# A nanobody against a DUF2442 domain-containing protein, change by change

We began with a nanobody, a single antibody domain, modelled against a DUF2442 domain-containing protein. Everything we will say about binding, structures and outcomes alike, was computed rather than measured.

Target sequence: MDRAPILVHRISPTGGRRVVIRIGGVDTVLGVAYSDRDLIEFLRRIDLPDPDDMVLGDSAAIAWQGGRPHAYEDSEEPPP

Starting nanobody: EVQLVESGGGLVQAGGSLRLSCVASGITLRNGLNAWYRQPPGNERDWVATIFGSLPNYADSVKGRFTVSRDNAKNTLYLQMNSLEPEDTATYYCWDEDNDIWGQGTLVTVSS

Predicted complex (target, then binder):
């Protein structure tokens, strides 16, 4: 868990989250995701098995570094 | 009976090339996280290369000279080693993260 290879950085000030693969102390930036769909596509492009299930099923291989999982904007407040 | 078996090691002259193979049995590699490590004589085991899905990563000391790949149809992990140097002399091990298993290693000796 504490060594998840897929890092989804905090929500940036302009929205979106940088997605990084960190293995062996080496970072590879996949891009900036603005939705789960973007994140799934990044993981699909590196041929990971079942990327939809990884993201939507909250795989332990993904570490959400700040903000809530699946949130891509700071405006995601609980409903009134 | 789950195991990884490395092969392809041997004695090679500096500047030469070798291709290591790691065949998995009892498990399927499944485009997961696999790696090569090496242990030089009298030293600790060092990371060499990782492949995660189709994404490879390399230690600085081997980048540009070594290439990791995986053939899922053959359930085999490869390490192509080019421009070998005496400092590459080591026992090379493959590793499968999902099952946390190691092979027994294959010795590579690079002579000057």
């Amino acid at each position: 868990m504490d060594r998840a290879p897929i890092l989804v950085h905090r929500i940036s000030p302009t929205g979106g989250r940088r997605v990084v693969i960190r293995i062996g102390g080496v970072d590879t930036v996949l891009g900036v995701a603005y939705s789960d769909r973007d994140l799934i596509e990044f993981l699909r492009r590196i041929d990971l098995p079942d990327p939809d299930d990884m993201v939507l099923g909250d795989s332990a291989a993904i570490a959400w570094q700040g903000g809530r999982p699946h949130a891509y904007e700071d405006s995601e407040e609980p409903p009134p | 009976e789950v195991q990884l078996v490395e092969s392809g090691g041997g004695l090679v002259q500096a500047g030469g090339s070798l291709r290591l193979s790691c065949v998995a049995s009892g498990i399927t590699l499944r485009n997961g996280l696999n790696a090569w490590y090496r242990q030089p004589p009298g030293n600790e085991r060092d990371w060499v290369a990782t492949i995660f899905g189709s994404l490879p990563n390399y230690a600085d000391s081997v980048k540009g000279r070594f290439t990791v790949s995986r053939d899922n149809a053959k359930n085999t992990l490869y390490l192509q080693m080019n421009s070998l140097e005496p400092e590459d002399t080591a026992t090379y091990y493959c590793w499968d993260e999902d099952n946390d298993i190691w092979g027994q290693g294959t010795l590579v000796t690079v002579s000057s």

Residues are numbered sequentially along each chain, not by an antibody scheme.

The nanobody sat on the target mainly through CDR2. Its Phe52 lay among the target's Pro5, Ile6, Ile21, Ile23 and Leu48, while its Leu55 rested on Ile21, Thr28 and Ile46. Its Ser54 hydrogen-bonded to the target's Ile46 backbone and to Asp47, and its Asn57 to Thr28.

In CDR1, Asn31 bonded to the backbone of the target's Asp47. The nanobody's Leu33 and Thr50 both met target Ile23, and framework Trp47 covered target Gly24 and Val26. Each design was built on, and compared with, the best sequence so far, which we will call the parent sequence.

## 1. p.Glu97Tyr

We start in CDR3 with p.Glu97Tyr, which raised predicted affinity. The glutamate had no lasting contact with the target, whereas tyrosine lay against the target's Arg3 and Pro5. The nanobody's Leu33 also gained contact with Pro5. An aromatic ring offers a flat face to a proline ring and an arginine side chain, which probably explains the gain. This design became the parent sequence.

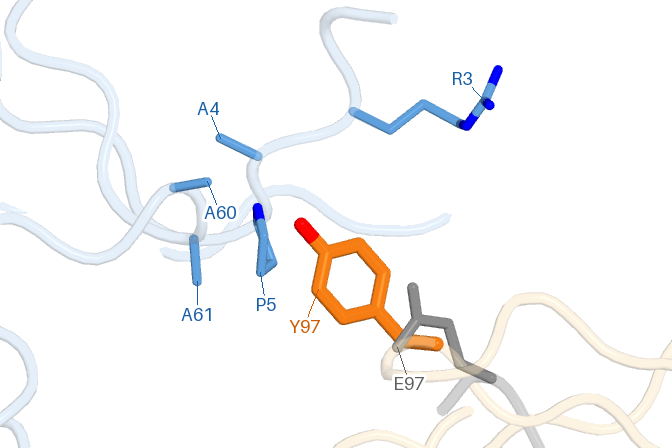
p.Glu97Tyr near target Arg3, Pro5 and Ala61, with the old side chain gray, the new one orange and target residues blue. Throughout, dashed lines are the polar contacts of just the one model drawn; a bond that most other predictions lack is treated as absent in the text.

## 2. p.Arg30Lys and p.Phe52Val

Combining p.Arg30Lys in CDR1 with p.Phe52Val in CDR2 lowered predicted affinity. Arg30 had formed a salt bridge with the target's Asp50, and lysine held no stable contact. Valine still reached target Ile21 and Leu48 but lost Pro5, Ile6 and Ile23, as one might expect of a smaller side chain. Elsewhere, the nanobody's Leu55 left Ile21, and its Asn31 settled against Asp47. Either change could have been responsible, and we kept neither.

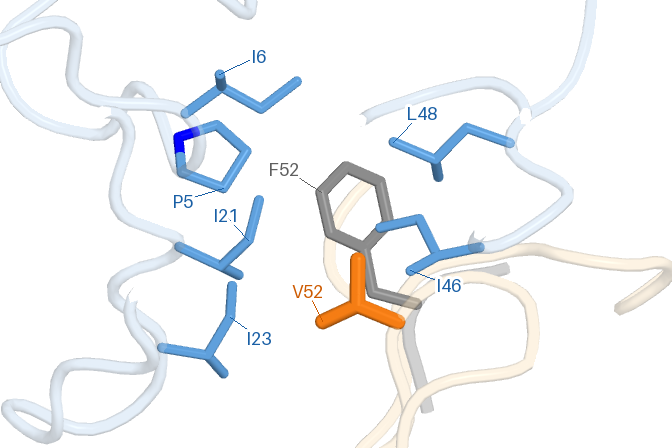
p.Phe52Val among target Pro5, Ile6, Ile21, Ile23 and Leu48.

## 3. p.Phe52Tyr and p.Ser54Gly

With p.Phe52Tyr and p.Ser54Gly, both in CDR2, predicted affinity fell sharply. The nanobody could no longer be placed reliably, so we had no new contacts to read. Tyrosine added a polar hydroxyl to a ring in hydrophobic surroundings, and glycine removed the serine side chain beside the target's Ile46 and Asp47. This design alone could not separate those effects.

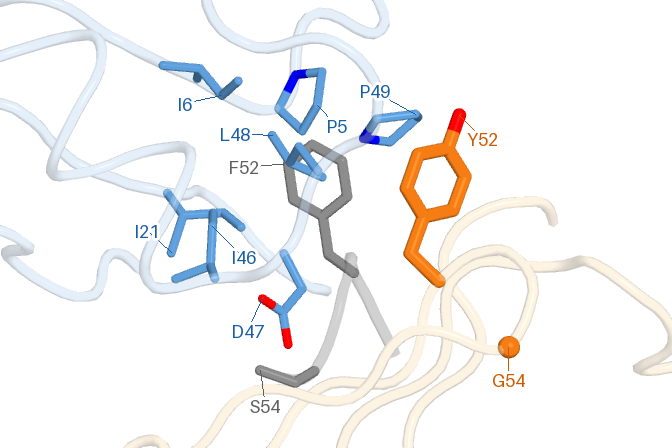
p.Phe52Tyr and p.Ser54Gly with target Pro5, Ile21, Ile46, Asp47 and Leu48.

## 4. p.Tyr97Met

Back in CDR3, p.Tyr97Met underperformed the parent sequence in silico. Tyrosine's contacts with the target's Arg3 and Pro5 disappeared, and methionine found nothing durable in their place. Being hydrophobic was apparently not enough here, perhaps because a flexible chain lacks the broad face of a ring. Tyr97 stayed.

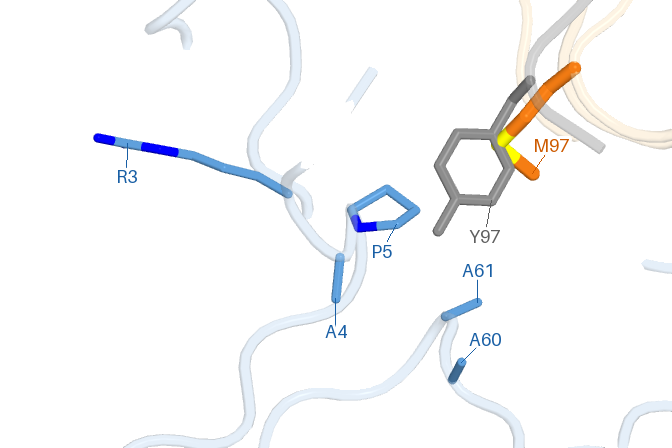
p.Tyr97Met beside target Arg3, Ala4 and Pro5.

## 5. p.Phe52Tyr and p.Leu55Ile

Pairing p.Phe52Tyr with p.Leu55Ile brought a large fall in predicted affinity, and the binding pose became uncertain. In the parent sequence, these CDR2 residues both leaned on the target's Ile21. Isoleucine is the same size as leucine but branches nearer the backbone, which might have altered the fit. With the tyrosine also present, however, we could not blame it.

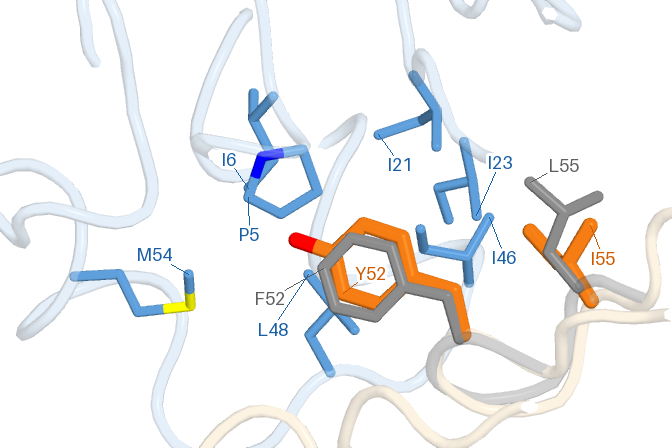
p.Phe52Tyr and p.Leu55Ile, laid onto the parent sequence's pose, with target Pro5, Ile21, Ile23, Ile46 and Leu48.

## 6. p.Ser54Tyr

The single change p.Ser54Tyr underperformed badly in silico, leaving no trustworthy pose. Serine had sat close enough to the target's Ile46, a helix residue, for their backbones to hydrogen-bond, and it had also bonded to Asp47. Tyrosine has a hydroxyl too, but at the far end of a bulky ring, so it probably could not reproduce that close arrangement.

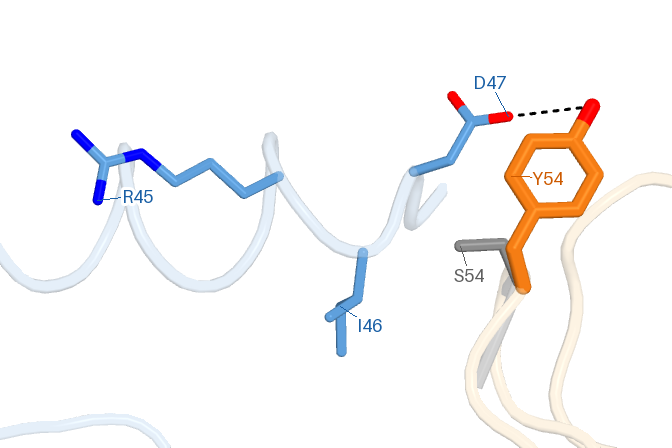
p.Ser54Tyr next to target Arg45, Ile46 and Asp47.

## 7. p.Gly53Gln

One position earlier in CDR2, p.Gly53Gln sent predicted affinity steeply down. Gly53 had only grazed the target's Ile46, Asp47 and Leu48, yet with glutamine the nanobody had no dependable placement. There may have been no room for a side chain, or the loop may have needed a backbone shape that glycine adopts easily. Light contact did not mean that a position was free to vary.

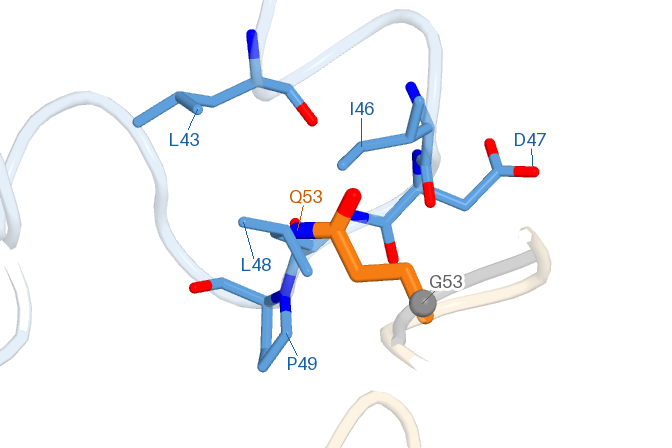
p.Gly53Gln, overlaid on the parent sequence's pose, near target Ile46, Asp47 and Leu48.

## 8. p.Ser54Glu and p.Leu55Thr

Next came p.Ser54Glu with p.Leu55Thr, and this design fell far below the parent sequence in predicted affinity. No convincing pose emerged. Glutamate would have brought a negative charge beside the target's Asp47, while threonine offered less hydrophobic surface to Ile21 and Ile46. Both were plausible liabilities, but we could not tell how much each mattered.

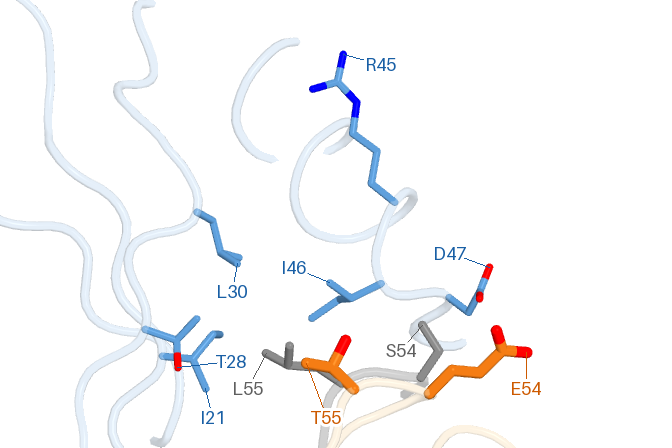
p.Ser54Glu and p.Leu55Thr, superimposed on the parent sequence's pose, with target Ile21, Thr28, Ile46 and Asp47.

## 9. p.Tyr97Phe

Removing a hydroxyl in CDR3 through p.Tyr97Phe lowered predicted affinity. Phenylalanine kept the contacts with the target's Arg3 and Pro5 and even added Ala61, so the contacts did not explain the loss. The hydroxyl may have suited a partly exposed site, although we saw no hydrogen bond from it. We kept the tyrosine.

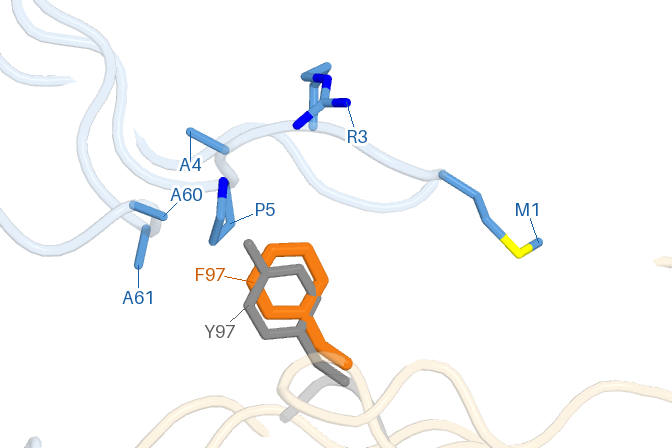
p.Tyr97Phe with target Arg3, Pro5, Ala60 and Ala61.

## 10. p.Leu55Phe

When p.Leu55Phe was introduced in CDR2, predicted affinity dropped heavily and the pose became unreliable. Leucine had fitted against the target's Ile21, Thr28 and Ile46. Phenylalanine is also hydrophobic, but it is larger and flat, so we inferred that this site depended on shape as well as hydrophobicity.

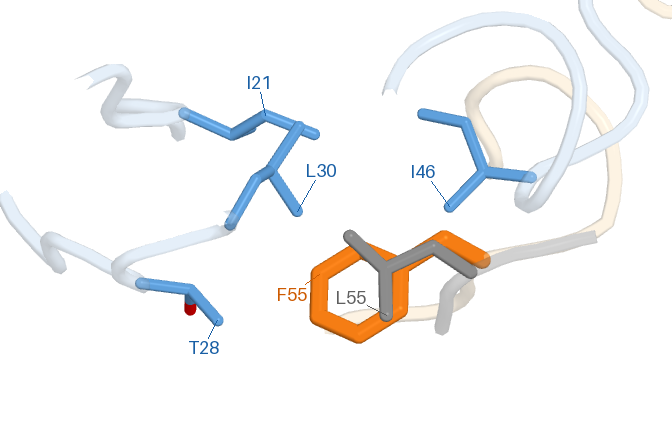
p.Leu55Phe against target Ile21, Thr28, Leu30 and Ile46.

## 11. p.Phe52Tyr

On its own, p.Phe52Tyr underperformed by a wide margin in silico, again without a credible pose. The phenylalanine had been surrounded by the target's Pro5, Ile6, Ile21, Ile23 and Leu48, none of which has a side chain able to hydrogen-bond. A hydroxyl there would likely be crowded or buried without a partner. This change was enough to account for designs 3 and 5, though that did not clear its companions.

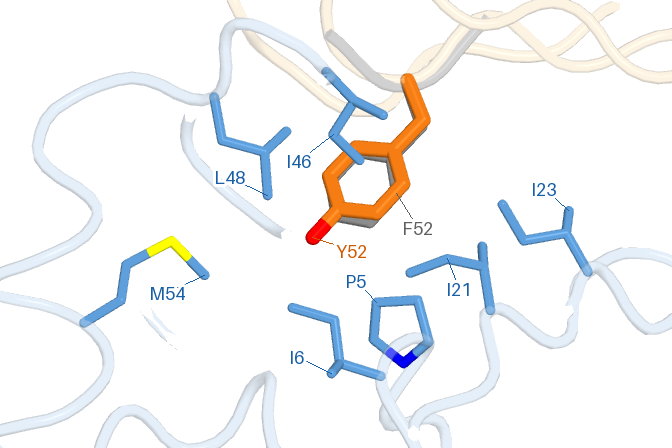
p.Phe52Tyr, placed on the parent sequence's pose, among target Pro5, Ile6, Ile21, Ile23 and Leu48.

## 12. p.Ser54Gly

Taking p.Ser54Gly alone, we saw predicted affinity fall a long way, and the nanobody's position was unresolved. Glycine could in principle keep the backbone-to-backbone bond with the target's Ile46, but it has no hydroxyl and makes a loop more flexible. Since both larger and smaller replacements had fared poorly, the site seemed to call for serine's combination of compactness and hydrogen bonding.

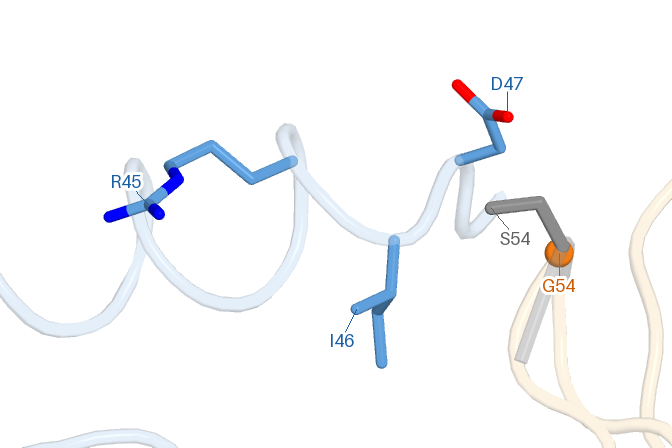
p.Ser54Gly alongside target Arg45, Ile46 and Asp47.

## 13. p.Pro56Lys and p.Asp100Arg

With p.Pro56Lys in CDR2 and p.Asp100Arg in CDR3, predicted affinity rose. Neither proline nor lysine at 56 made sustained contact with the target. Asp100 had formed a salt bridge with the target's Arg3, whereas arginine merely brushed Asp2. The nanobody also lost the hydrogen bond from Ser54 to Asp47 and the contact of Leu55 with Ile46.

These contacts did not explain the gain. Added positive charge may have suited the target's acidic residues, or replacing proline may have relaxed CDR2. We could not credit either change alone, and both entered the parent sequence.

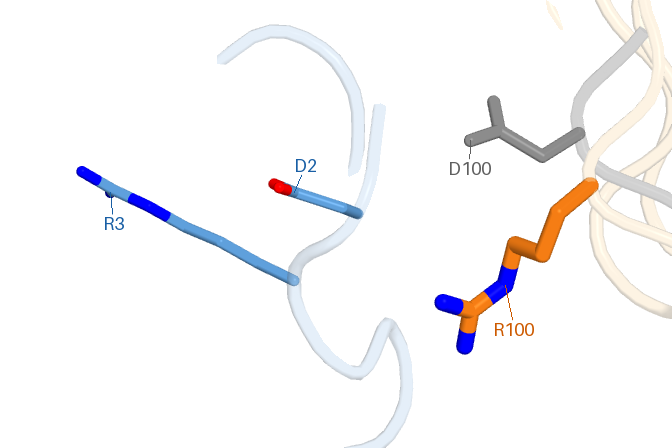
p.Asp100Arg near target Asp2 and Arg3.

## 14. p.Leu55Gln

On this new background, p.Leu55Gln caused a steep decline in predicted affinity. Leucine had still rested on the target's Ile21 and Thr28, but with glutamine no pose could be trusted. A polar amide was probably a poor substitute against the isoleucine. Together with the phenylalanine result, this suggested that both leucine's shape and its nonpolar character mattered.

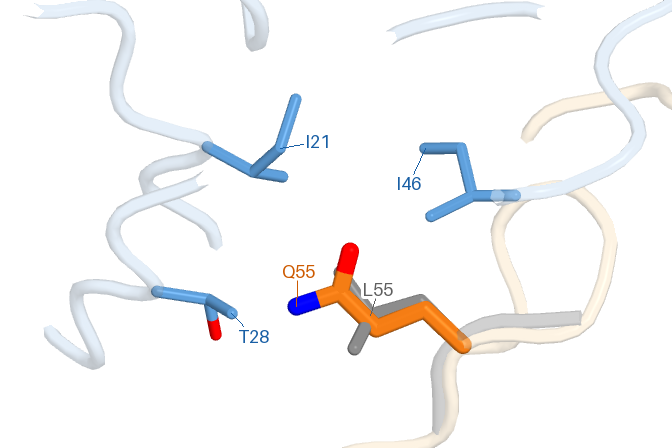
p.Leu55Gln, mapped onto the parent sequence's pose, with target Ile21, Thr28 and Ile46.

## 15. p.Leu33Met and p.Arg100Leu

The design carrying p.Leu33Met in CDR1 and p.Arg100Leu in CDR3 greatly underperformed in silico. Methionine met the target's Pro5 and Ile23, just as leucine had, and position 100 still only skimmed Asp2. The nanobody's Ser54 even regained its hydrogen bond to Asp47. The contacts therefore offered no explanation. Losing a positive charge near Asp2 or gaining flexibility at 33 might have contributed, and both changes were dropped.

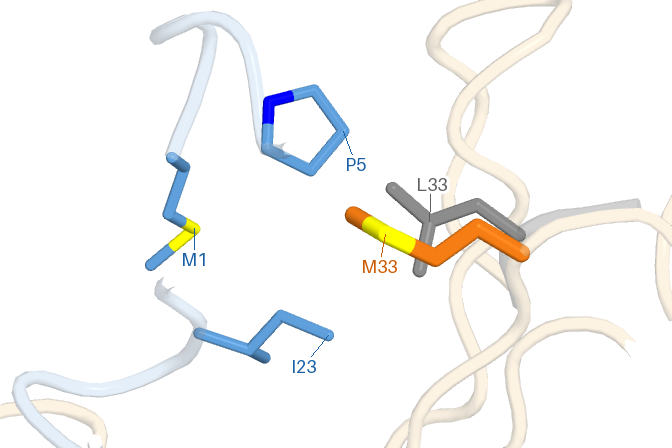
p.Leu33Met with target Met1, Pro5 and Ile23.

## 16. p.Asn57Ile

In CDR2, p.Asn57Ile raised predicted affinity substantially. Asn57 had originally hydrogen-bonded to the target's Thr28, but in the current parent sequence it simply lay against Val26. Isoleucine kept that contact and added Ile23. Replacing an amide with a branched hydrocarbon beside these nonpolar strand residues probably extended the hydrophobic interface. We carried the change forward.

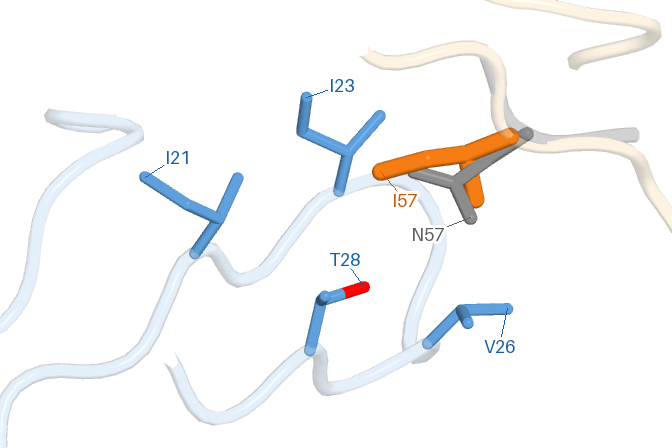
p.Asn57Ile with target Ile21, Ile23, Val26 and Thr28.

## The best design

Design 16 was the best overall, combining p.Pro56Lys, p.Asn57Ile, p.Glu97Tyr and p.Asp100Arg. It far outperformed the starting nanobody in silico, and its interface was predicted with confidence.

Final nanobody: EVQLVESGGGLVQAGGSLRLSCVASGITLRNGLNAWYRQPPGNERDWVATIFGSLKIYADSVKGRFTVSRDNAKNTLYLQMNSLEPEDTATYYCWDYDNRIWGQGTLVTVSS

CDR2 remained central, while CDR3 lay along the target's N-terminal loop. There, Trp95 met target Met1, Tyr97 rested on Asp2 and Pro5, and Arg100 now formed a salt bridge with Asp2.

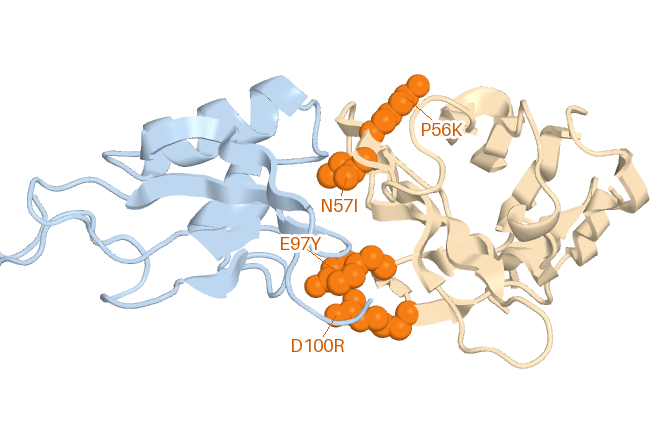
The whole final complex, with the target pale blue, the nanobody pale orange and side chains that differ from the start as orange spheres.

## What this target wants from a binder

The predictions favored close nonpolar packing on the target's Pro5, Ile6, Ile21, Ile23, Val26 and Leu48. On the nanobody, that meant Phe52 at the center, flanked by Leu55 and Ile57, with Leu33, Trp47 and Thr50 nearby. They also favored Gly53 and Ser54, a compact pair that let CDR2 hydrogen-bond to the backbone of target Ile46, while Asn31 bonded to that of Asp47.

At the target's N-terminal loop, the models preferred tyrosine at nanobody position 97 over glutamate, methionine or phenylalanine. Arg100 and Lys56 were favored as a pair, with their separate contributions unknown.

What the predictions argued against was a hydroxyl on the ring at 52, a long side chain at 53, either shrinking or enlarging Ser54, and an aromatic or polar residue at 55.